Student: The site has a lone tryptophan on a helix. What protein is this, and what faces it?

Tutor: The target is a DUF5615 domain-containing protein from an unclassified Cenarchaeum, possibly just one domain, and the binder is a nanobody. All structures and outcomes here are computed, not measured.

Student: Here are the sequences, each numbered straight through, without antibody numbering.

Target: MGTSVLVDAQTKGWGTDNEEQIRQAYTDVKYVGESPNLPSDSSDHVIASYCLDNDCDLLTQDKKAYTPWLDQGVDKVHISIFSRGKQTIYLVQKA

Starting nanobody: QVQLQESGGGLVQPGGSLRLSCAASGSTLLLNIMGWYRQAPGKQRELVAAIRSGGSTKYADSVKGRFTISRDNAKNTVYLQMNSLKPEDTAVYYCTARLAGRPDPYWGQGTQVTVSS

The two are predicted to dock like this:
């Protein structure tokens, strides 16, 4: 049984640079802008809806990306923080 | 794959102190939780302390005020400072680490802590 993570468009470069290690954590790694369901200009709300509908975590550089998850009926999210050099990456998970 | 290497266990008198260390290596980019469990003979393994990558901590009630967990994210290393040790702290202490997205943690091989006169 695998788990899924979505990498938002802003975070794609980091995602592709680190894909081998991301795949040690997640069996299914998706990128906004690389499928017809999620064009590169998808809003935070659309991304949150996709993640909740598909049971998918989110990797993002936007600290506020979790906000639409709460608007869509999730009581609580977990946010993990990963820093490497100048980049701070957030992982958003439904609690 | 994540490998965990523990150190710092040993024999100490009641009231003494020990510091445990655990270094993670391998695929460590998305380690979101590290921590320590312990198991005394004939007892179930129990959580001692855990720390998230963002710094928030959780402690078993039996160790609050005596043990402190800390984490160096750059080294992927977790520490457990154990003060005011009691005979009931005697156990094998296991380091744990969890990759985000995976259901099961990785476990160290354990280090013995013995508190005795």
């Amino acid at each position: 049984m695998g788990t899924s993570v979505l990498v938002d468009a802003q975070t794609k470069g980091w995602g592709t640079d680190n894909e081998e290690q991301i795949r040690q954590a997640y069996t299914d790694v998706k990128y906004v802008g690389e499928s017809p369901n999620l064009p590169s200009d998808s809003s935070d709300h659309v991304i949150a809806s996709y993640c909740l509908d598909n049971d998918c975590d989110l990797l993002t550089q936007d600290k506020k990306a979790y906000t639409p998850w709460l608007d869509q009926g999730v009581d609580k999210v977990h946010i993990s923080i990963f820093s490497r050099g100048k980049q701070t990456i957030y992982l958003v998970q439904k609690a | 794959q994540v490998q965990l290497q523990e150190s710092g266990g040993g024999l100490v008198q009641p009231g003494g102190s020990l510091r445990l260390s655990c270094a993670a290596s391998g695929s460590t980019l998305l380690l979101n939780i590290m921590g320590w469990y312990r198991q005394a003979p004939g007892k179930q393994r129990e959580l001692v302390a855990a720390i998230r990558s963002g710094g928030s901590t959780k402690y078993a009630d039996s160790v609050k005020g005596r043990f402190t967990i800390s984490r160096d994210n750059a080294k992927n290393t977790v520490y457990l400072q154990m003060n005011s040790l009691k005979p009931e702290d005697t156990a094998v202490y296991y380091c744990t680490a969890r990759l985000a997205g995976r259901p099961d943690p990785y476990w160290g091989q354990g280090t013995q802590v013995t508190v005795s006169s």

Is predicted binding diminished in the nanobody's Leu29Glu + Arg52Ser variant?

Tutor: Yes, greatly, and no reliable pose emerges. Leu29 in CDR1 rests against the target's Trp14, Asn18 and Gln21, while Arg52 in CDR2 only grazes target His78. A charge beside the tryptophan seems the likelier problem.

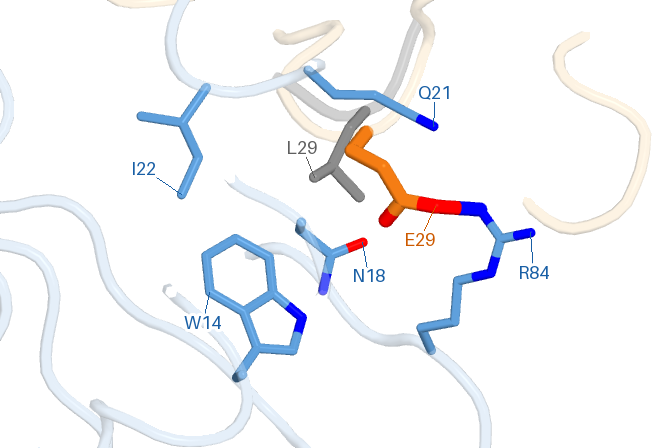
Leu29Glu near target Trp14, Asn18 and Gln21, with the old side chain gray, the new one orange and target residues blue. The close-ups each come from a single predicted structure, whose polar contacts are dashed; the text counts only contacts that most of the models share.

Student: Is Asn32Gln + Ser53Val expected to bind worse?

Tutor: No, better, and it becomes the running best. In CDR1, Asn32 leans on target Phe82, whereas the longer glutamine hydrogen-bonds to target Ser80 and Gln93. In CDR2, valine gives up serine's bond to the target's Ile81 backbone but lies against Ser80 and Phe82. Either change could help.

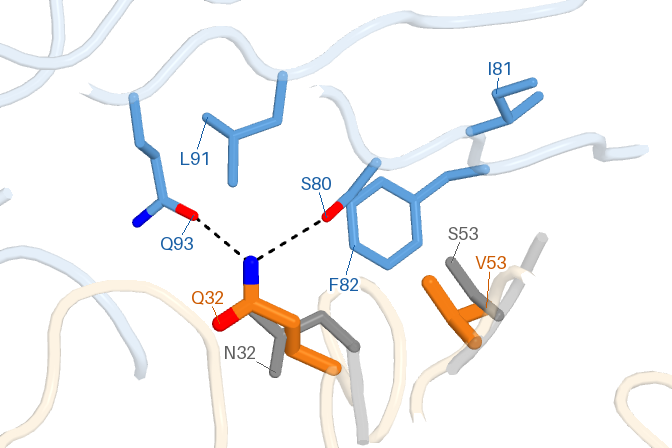
Asn32Gln + Ser53Val with target Ser80, Phe82 and Gln93.

Student: Your verdict on Ser27Thr + Leu29Met + Ala100Met: tighter, looser or the same?

Tutor: Predicted far looser, with no dependable pose. Ser27 in CDR1 touches target Gln24, and Ala100 in CDR3 touches target Tyr26. Both grow, which may crowd the interface, while flexible methionine may not reproduce leucine's fit.

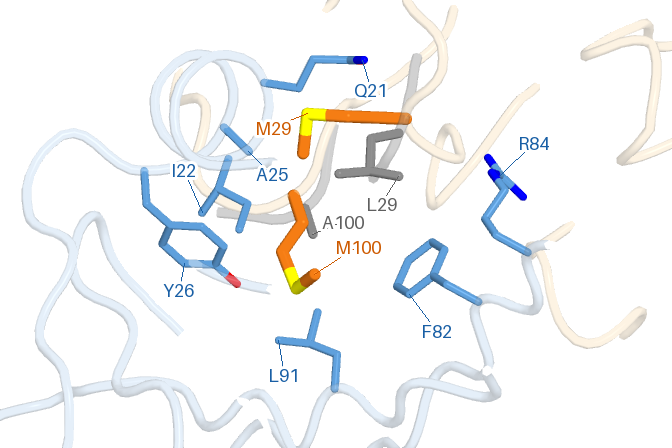
Leu29Met + Ala100Met, overlaid on the earlier pose, with target Gln21 and Tyr26.

Student: Tighter or looser after Gly26Arg + Gly101Thr?

Tutor: Much looser in the prediction, and the placement is uncertain. The binder's Gly26 brushes target Gln21, and Gly101 in CDR3 skims target residues including Thr3 and Tyr26. Such light contacts explain little; perhaps the loops need glycine's flexibility or smallness.

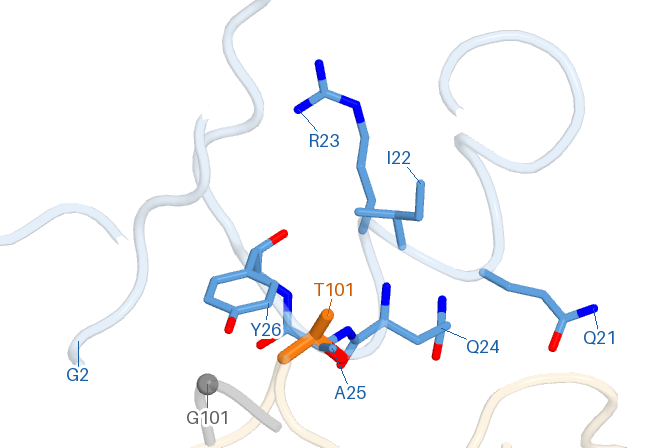
Gly101Thr, overlaid on the earlier pose, with target Gly2, Ala25 and Tyr26.

Student: Does Gln32Asn + Arg52Thr diminish modelled binding?

Tutor: Yes, it does. Asparagine returns to target Phe82, losing the bonds to Ser80 and Gln93, and threonine loses arginine's faint contact with target His78 and Ser80. Glutamine's reach probably matters, though it is not tested alone.

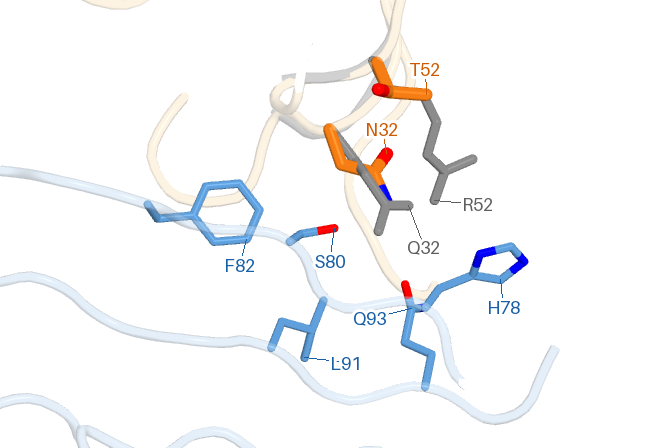
Gln32Asn + Arg52Thr with target His78, Ser80, Phe82 and Gln93.

Student: Is Leu29Val + Leu99Ser going to bind worse?

Tutor: Far worse, by prediction, with no trustworthy pose. Valine may be too short to cover target Trp14, and serine removes the nonpolar bulk that Leu99 in CDR3 sets against target Gln24 and Ala25.

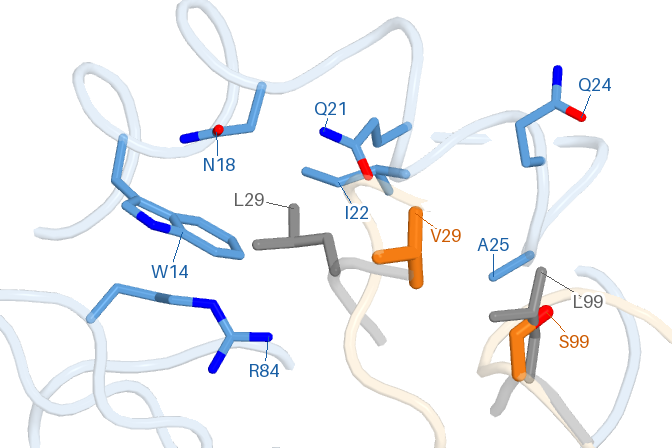
Leu29Val + Leu99Ser, overlaid on the earlier pose, with target Trp14, Gln24 and Ala25.

Student: What is the verdict on Gly101Pro + Arg102Leu?

Tutor: Computed to be much looser, without a settled pose. Arg102 in CDR3 hydrogen-bonds to the target's Gln24 backbone and lies on Ala25. Leucine's side chain cannot donate a hydrogen bond, and proline restricts the loop, so either could be responsible.

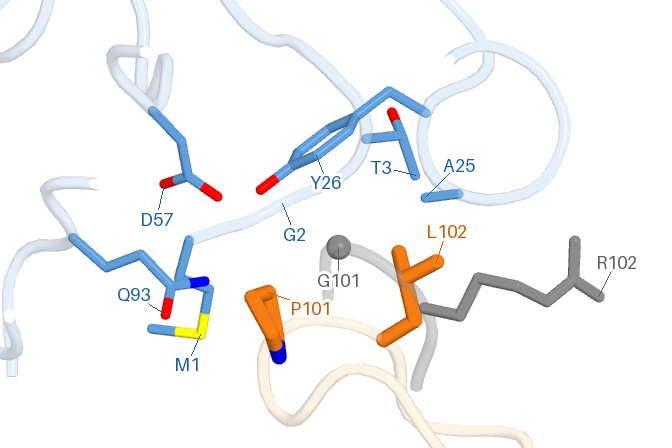
Gly101Pro + Arg102Leu, overlaid on the earlier pose, with target Thr3, Ala25 and Tyr26.

Student: Tighter or looser with Leu31Phe + Leu99Ile?

Tutor: Far looser is the prediction, and no pose is convincing. Leu31 in CDR1 hardly reaches target Phe82, and isoleucine keeps position 99 nonpolar, so the contacts give no clear reason. The ring's bulk or the shifted branch may disturb a loop.

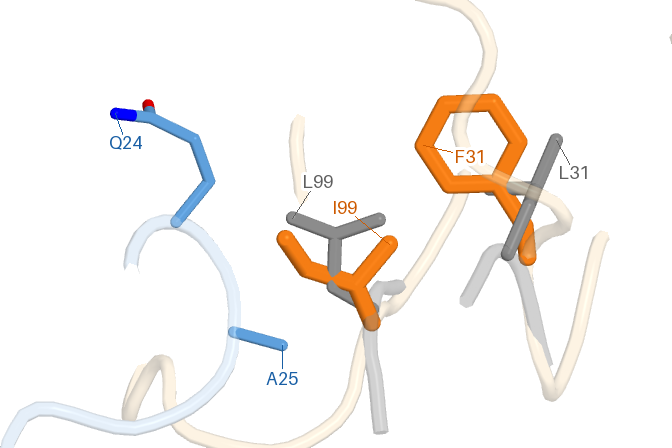
Leu31Phe + Leu99Ile, overlaid on the earlier pose, with target Gln24 and Ala25.

Student: Is expected binding diminished by Gly26Ala + Leu30Ala?

Tutor: Yes, sharply, leaving the pose in doubt. Leu30 in CDR1 nestles among the target's Ile22, Ala25, Tyr26 and Phe82. Alanine would leave that hydrophobic patch underfilled, though losing the glycine may also hurt.

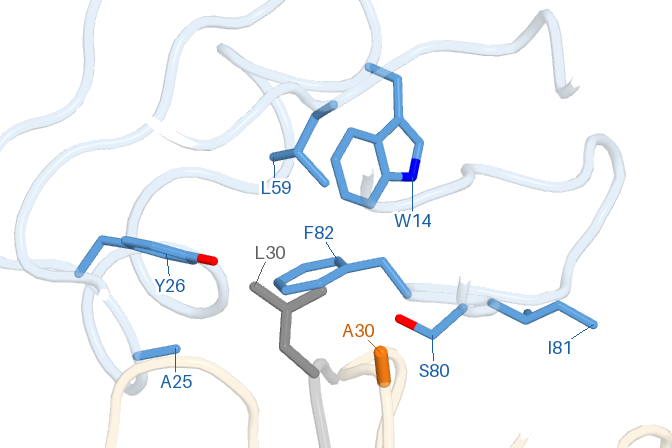
Leu30Ala with target Ala25, Tyr26 and Phe82.

Student: Will Leu29Ile + Leu30Gln bind worse?

Tutor: Yes, much worse as modelled, with no reliable placement. Glutamine would bring a polar amide to the patch around target Ile22, and isoleucine's branch beside the backbone may fit poorly against target Gln21.

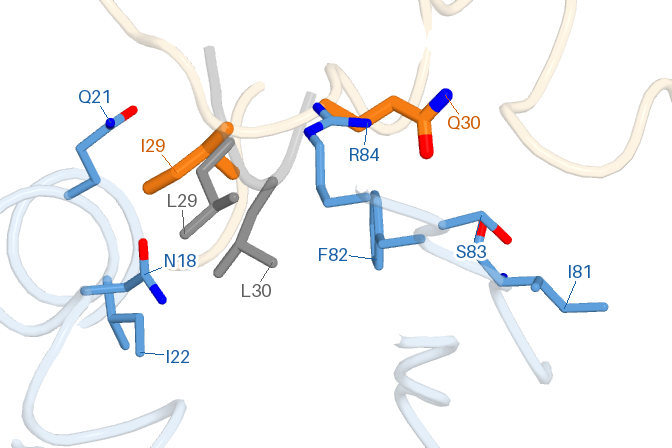
Leu29Ile + Leu30Gln, overlaid on the earlier pose, with target Gln21, Ile22 and Phe82.

Student: And the verdict on Ser27Asn + Leu29Gln?

Tutor: Predicted far looser, with the pose unresolved. Asparagine adds bulk beside target Gln24, and glutamine puts a polar group by Trp14. Since nonpolar replacements for Leu29 also appear in poor variants, shape may count as well as polarity.

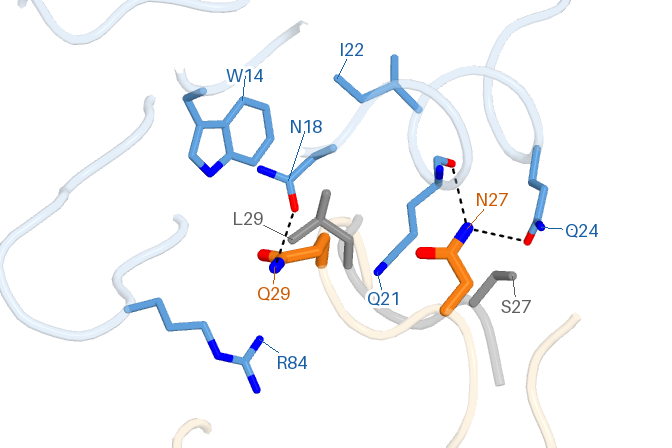
Ser27Asn + Leu29Gln with target Trp14, Gln21 and Gln24.

Student: Tighter or looser after Ser27Asn + Leu30Phe?

Tutor: Much looser by computation, and no firm pose appears. Phenylalanine keeps position 30 hydrophobic but may be too large between target Ile22 and Phe82. Asn27 is an equally possible cause.

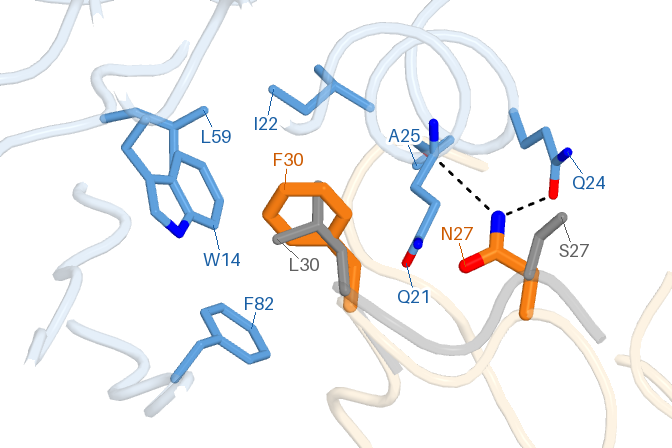
Ser27Asn + Leu30Phe with target Ile22, Gln24 and Phe82.

Student: Does Leu29Ile + Leu30Gly + Leu31Pro diminish predicted binding?

Tutor: Yes, heavily, with no credible pose. Glycine removes the side chain facing target Ile22 and Phe82, while isoleucine and proline constrain the backbone on either side, probably reshaping CDR1.

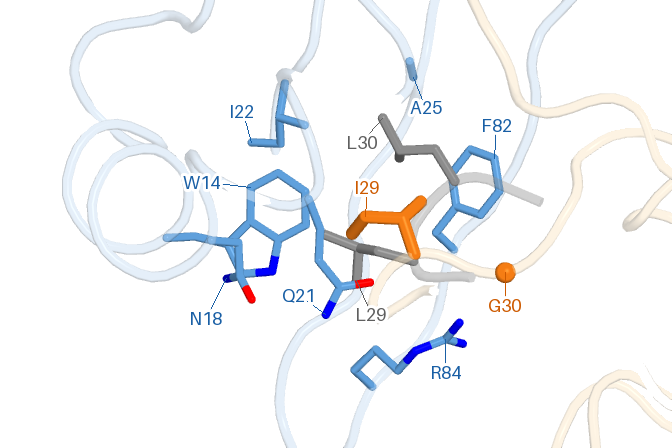
Leu29Ile + Leu30Gly, overlaid on the earlier pose, with target Trp14, Ile22 and Phe82.

Student: Is Leu30Phe + Val53Asp going to bind worse?

Tutor: Yes, far worse in the model. Phe30 keeps leucine's partners and adds target Gln21, Leu59 and Leu91. Asp53 hydrogen-bonds to target Ser80 but loses valine's contact with Phe82. The ring may be crowded, or the charge costly to bury; extra contacts do not guarantee a better fit.

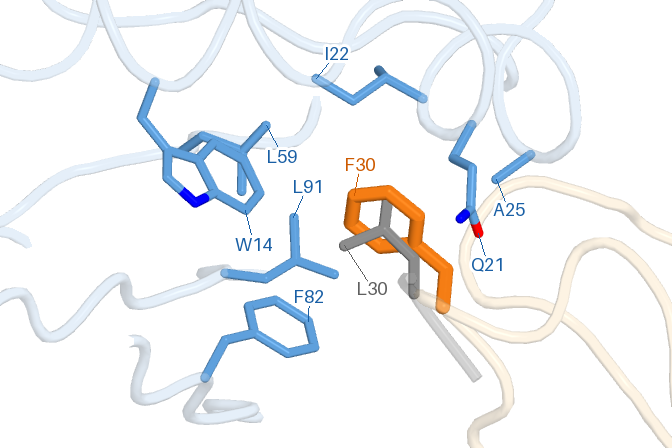
Leu30Phe with target Ile22, Leu59, Phe82 and Leu91.

Student: Your verdict on Arg52Thr + Gly54Asn?

Tutor: Predicted tighter, and this is the new running best. In CDR2, Gly54 has no lasting contact, whereas asparagine hydrogen-bonds to the backbone of target Ile79 and Ile81. An amide, both donor and acceptor, suits an exposed strand. Thr52 makes no stable contact and also appears in a poorer variant, so Asn54 is the likelier contributor.

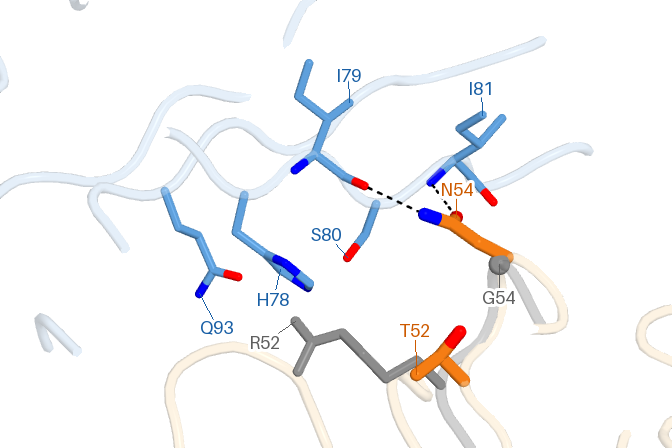
Arg52Thr + Gly54Asn with target His78, Ile79 and Ile81.

Student: Tighter or looser with Ile33Glu + Pro103Ser + Tyr106Thr?

Tutor: Tighter, as predicted, so all three join the running best. Position 33 in CDR1 and positions 103 and 106 in CDR3 have no persistent target contact before or after. The contacts do not explain the gain; an effect on loop shape is possible.

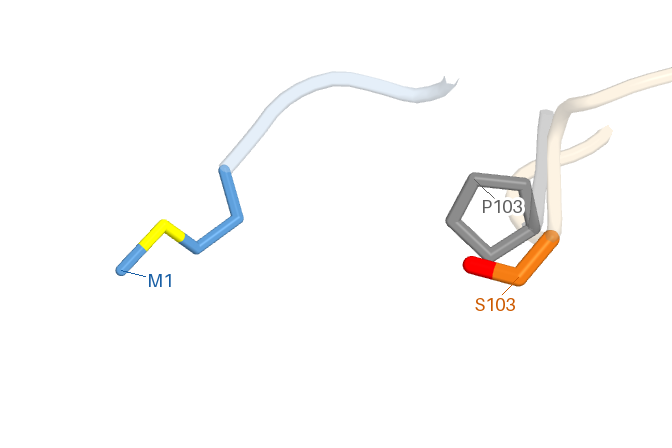
Pro103Ser with target Met1.

Student: Is modelled binding diminished in Leu30Tyr + Gln32Tyr + Gly101Thr?

Tutor: Yes, greatly, and the pose is unreliable. Tyr30 would push a large, polar-tipped ring into the hydrophobic patch, and Tyr32 replaces the amide bonded to target Ser80 and Gln93. Thr101 may disturb the backbone bond that Gly101 makes to target Thr3 in the running best.

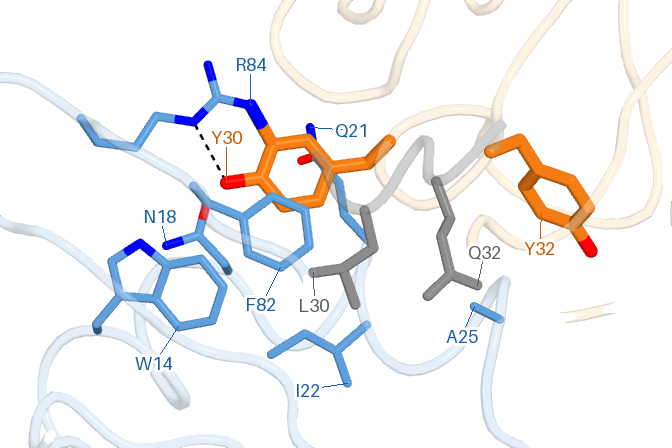
Leu30Tyr + Gln32Tyr with target Ile22, Ala25 and Phe82.

Student: Which design is best overall?

Tutor: The one carrying Asn32Gln + Ile33Glu + Arg52Thr + Ser53Val + Gly54Asn + Pro103Ser + Tyr106Thr. It is predicted to bind far better than the start, with a confidently modelled interface.

Final nanobody: QVQLQESGGGLVQPGGSLRLSCAASGSTLLLQEMGWYRQAPGKQRELVAAITVNGSTKYADSVKGRFTISRDNAKNTVYLQMNSLKPEDTAVYYCTARLAGRSDPTWGQGTQVTVSS

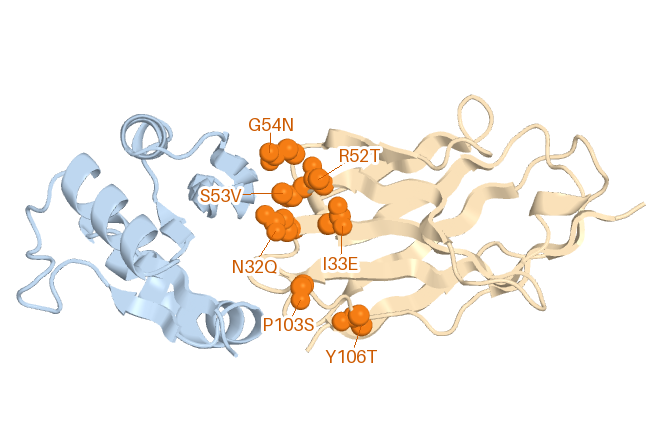
The final complex, with the target pale blue, the binder pale orange and side chains that differ from the start as orange spheres.

Student: So what does this target want from a binder?

Tutor: The predictions favor keeping the binder's Leu29 against target Trp14, and Leu30 in the patch of target Ile22, Ala25, Tyr26 and Phe82. Around the helix bearing target Gln24 and Ala25, they favor the binder's small Ser27 and Ala100, nonpolar Leu99 and hydrogen-bonding Arg102, with glycines at 26 and 101.

The gains with visible contacts lie on the target's strands: a long amide at binder position 32 for Ser80 and Gln93, a small hydrophobic side chain at 53 for Phe82, and asparagine at 54 for the backbone of Ile79 and Ile81.

The predictions disfavor resizing the contacting leucines or making them polar, replacing those two glycines, and putting an acid at 53. Because substitutions always come in groups, each single-position preference remains an inference.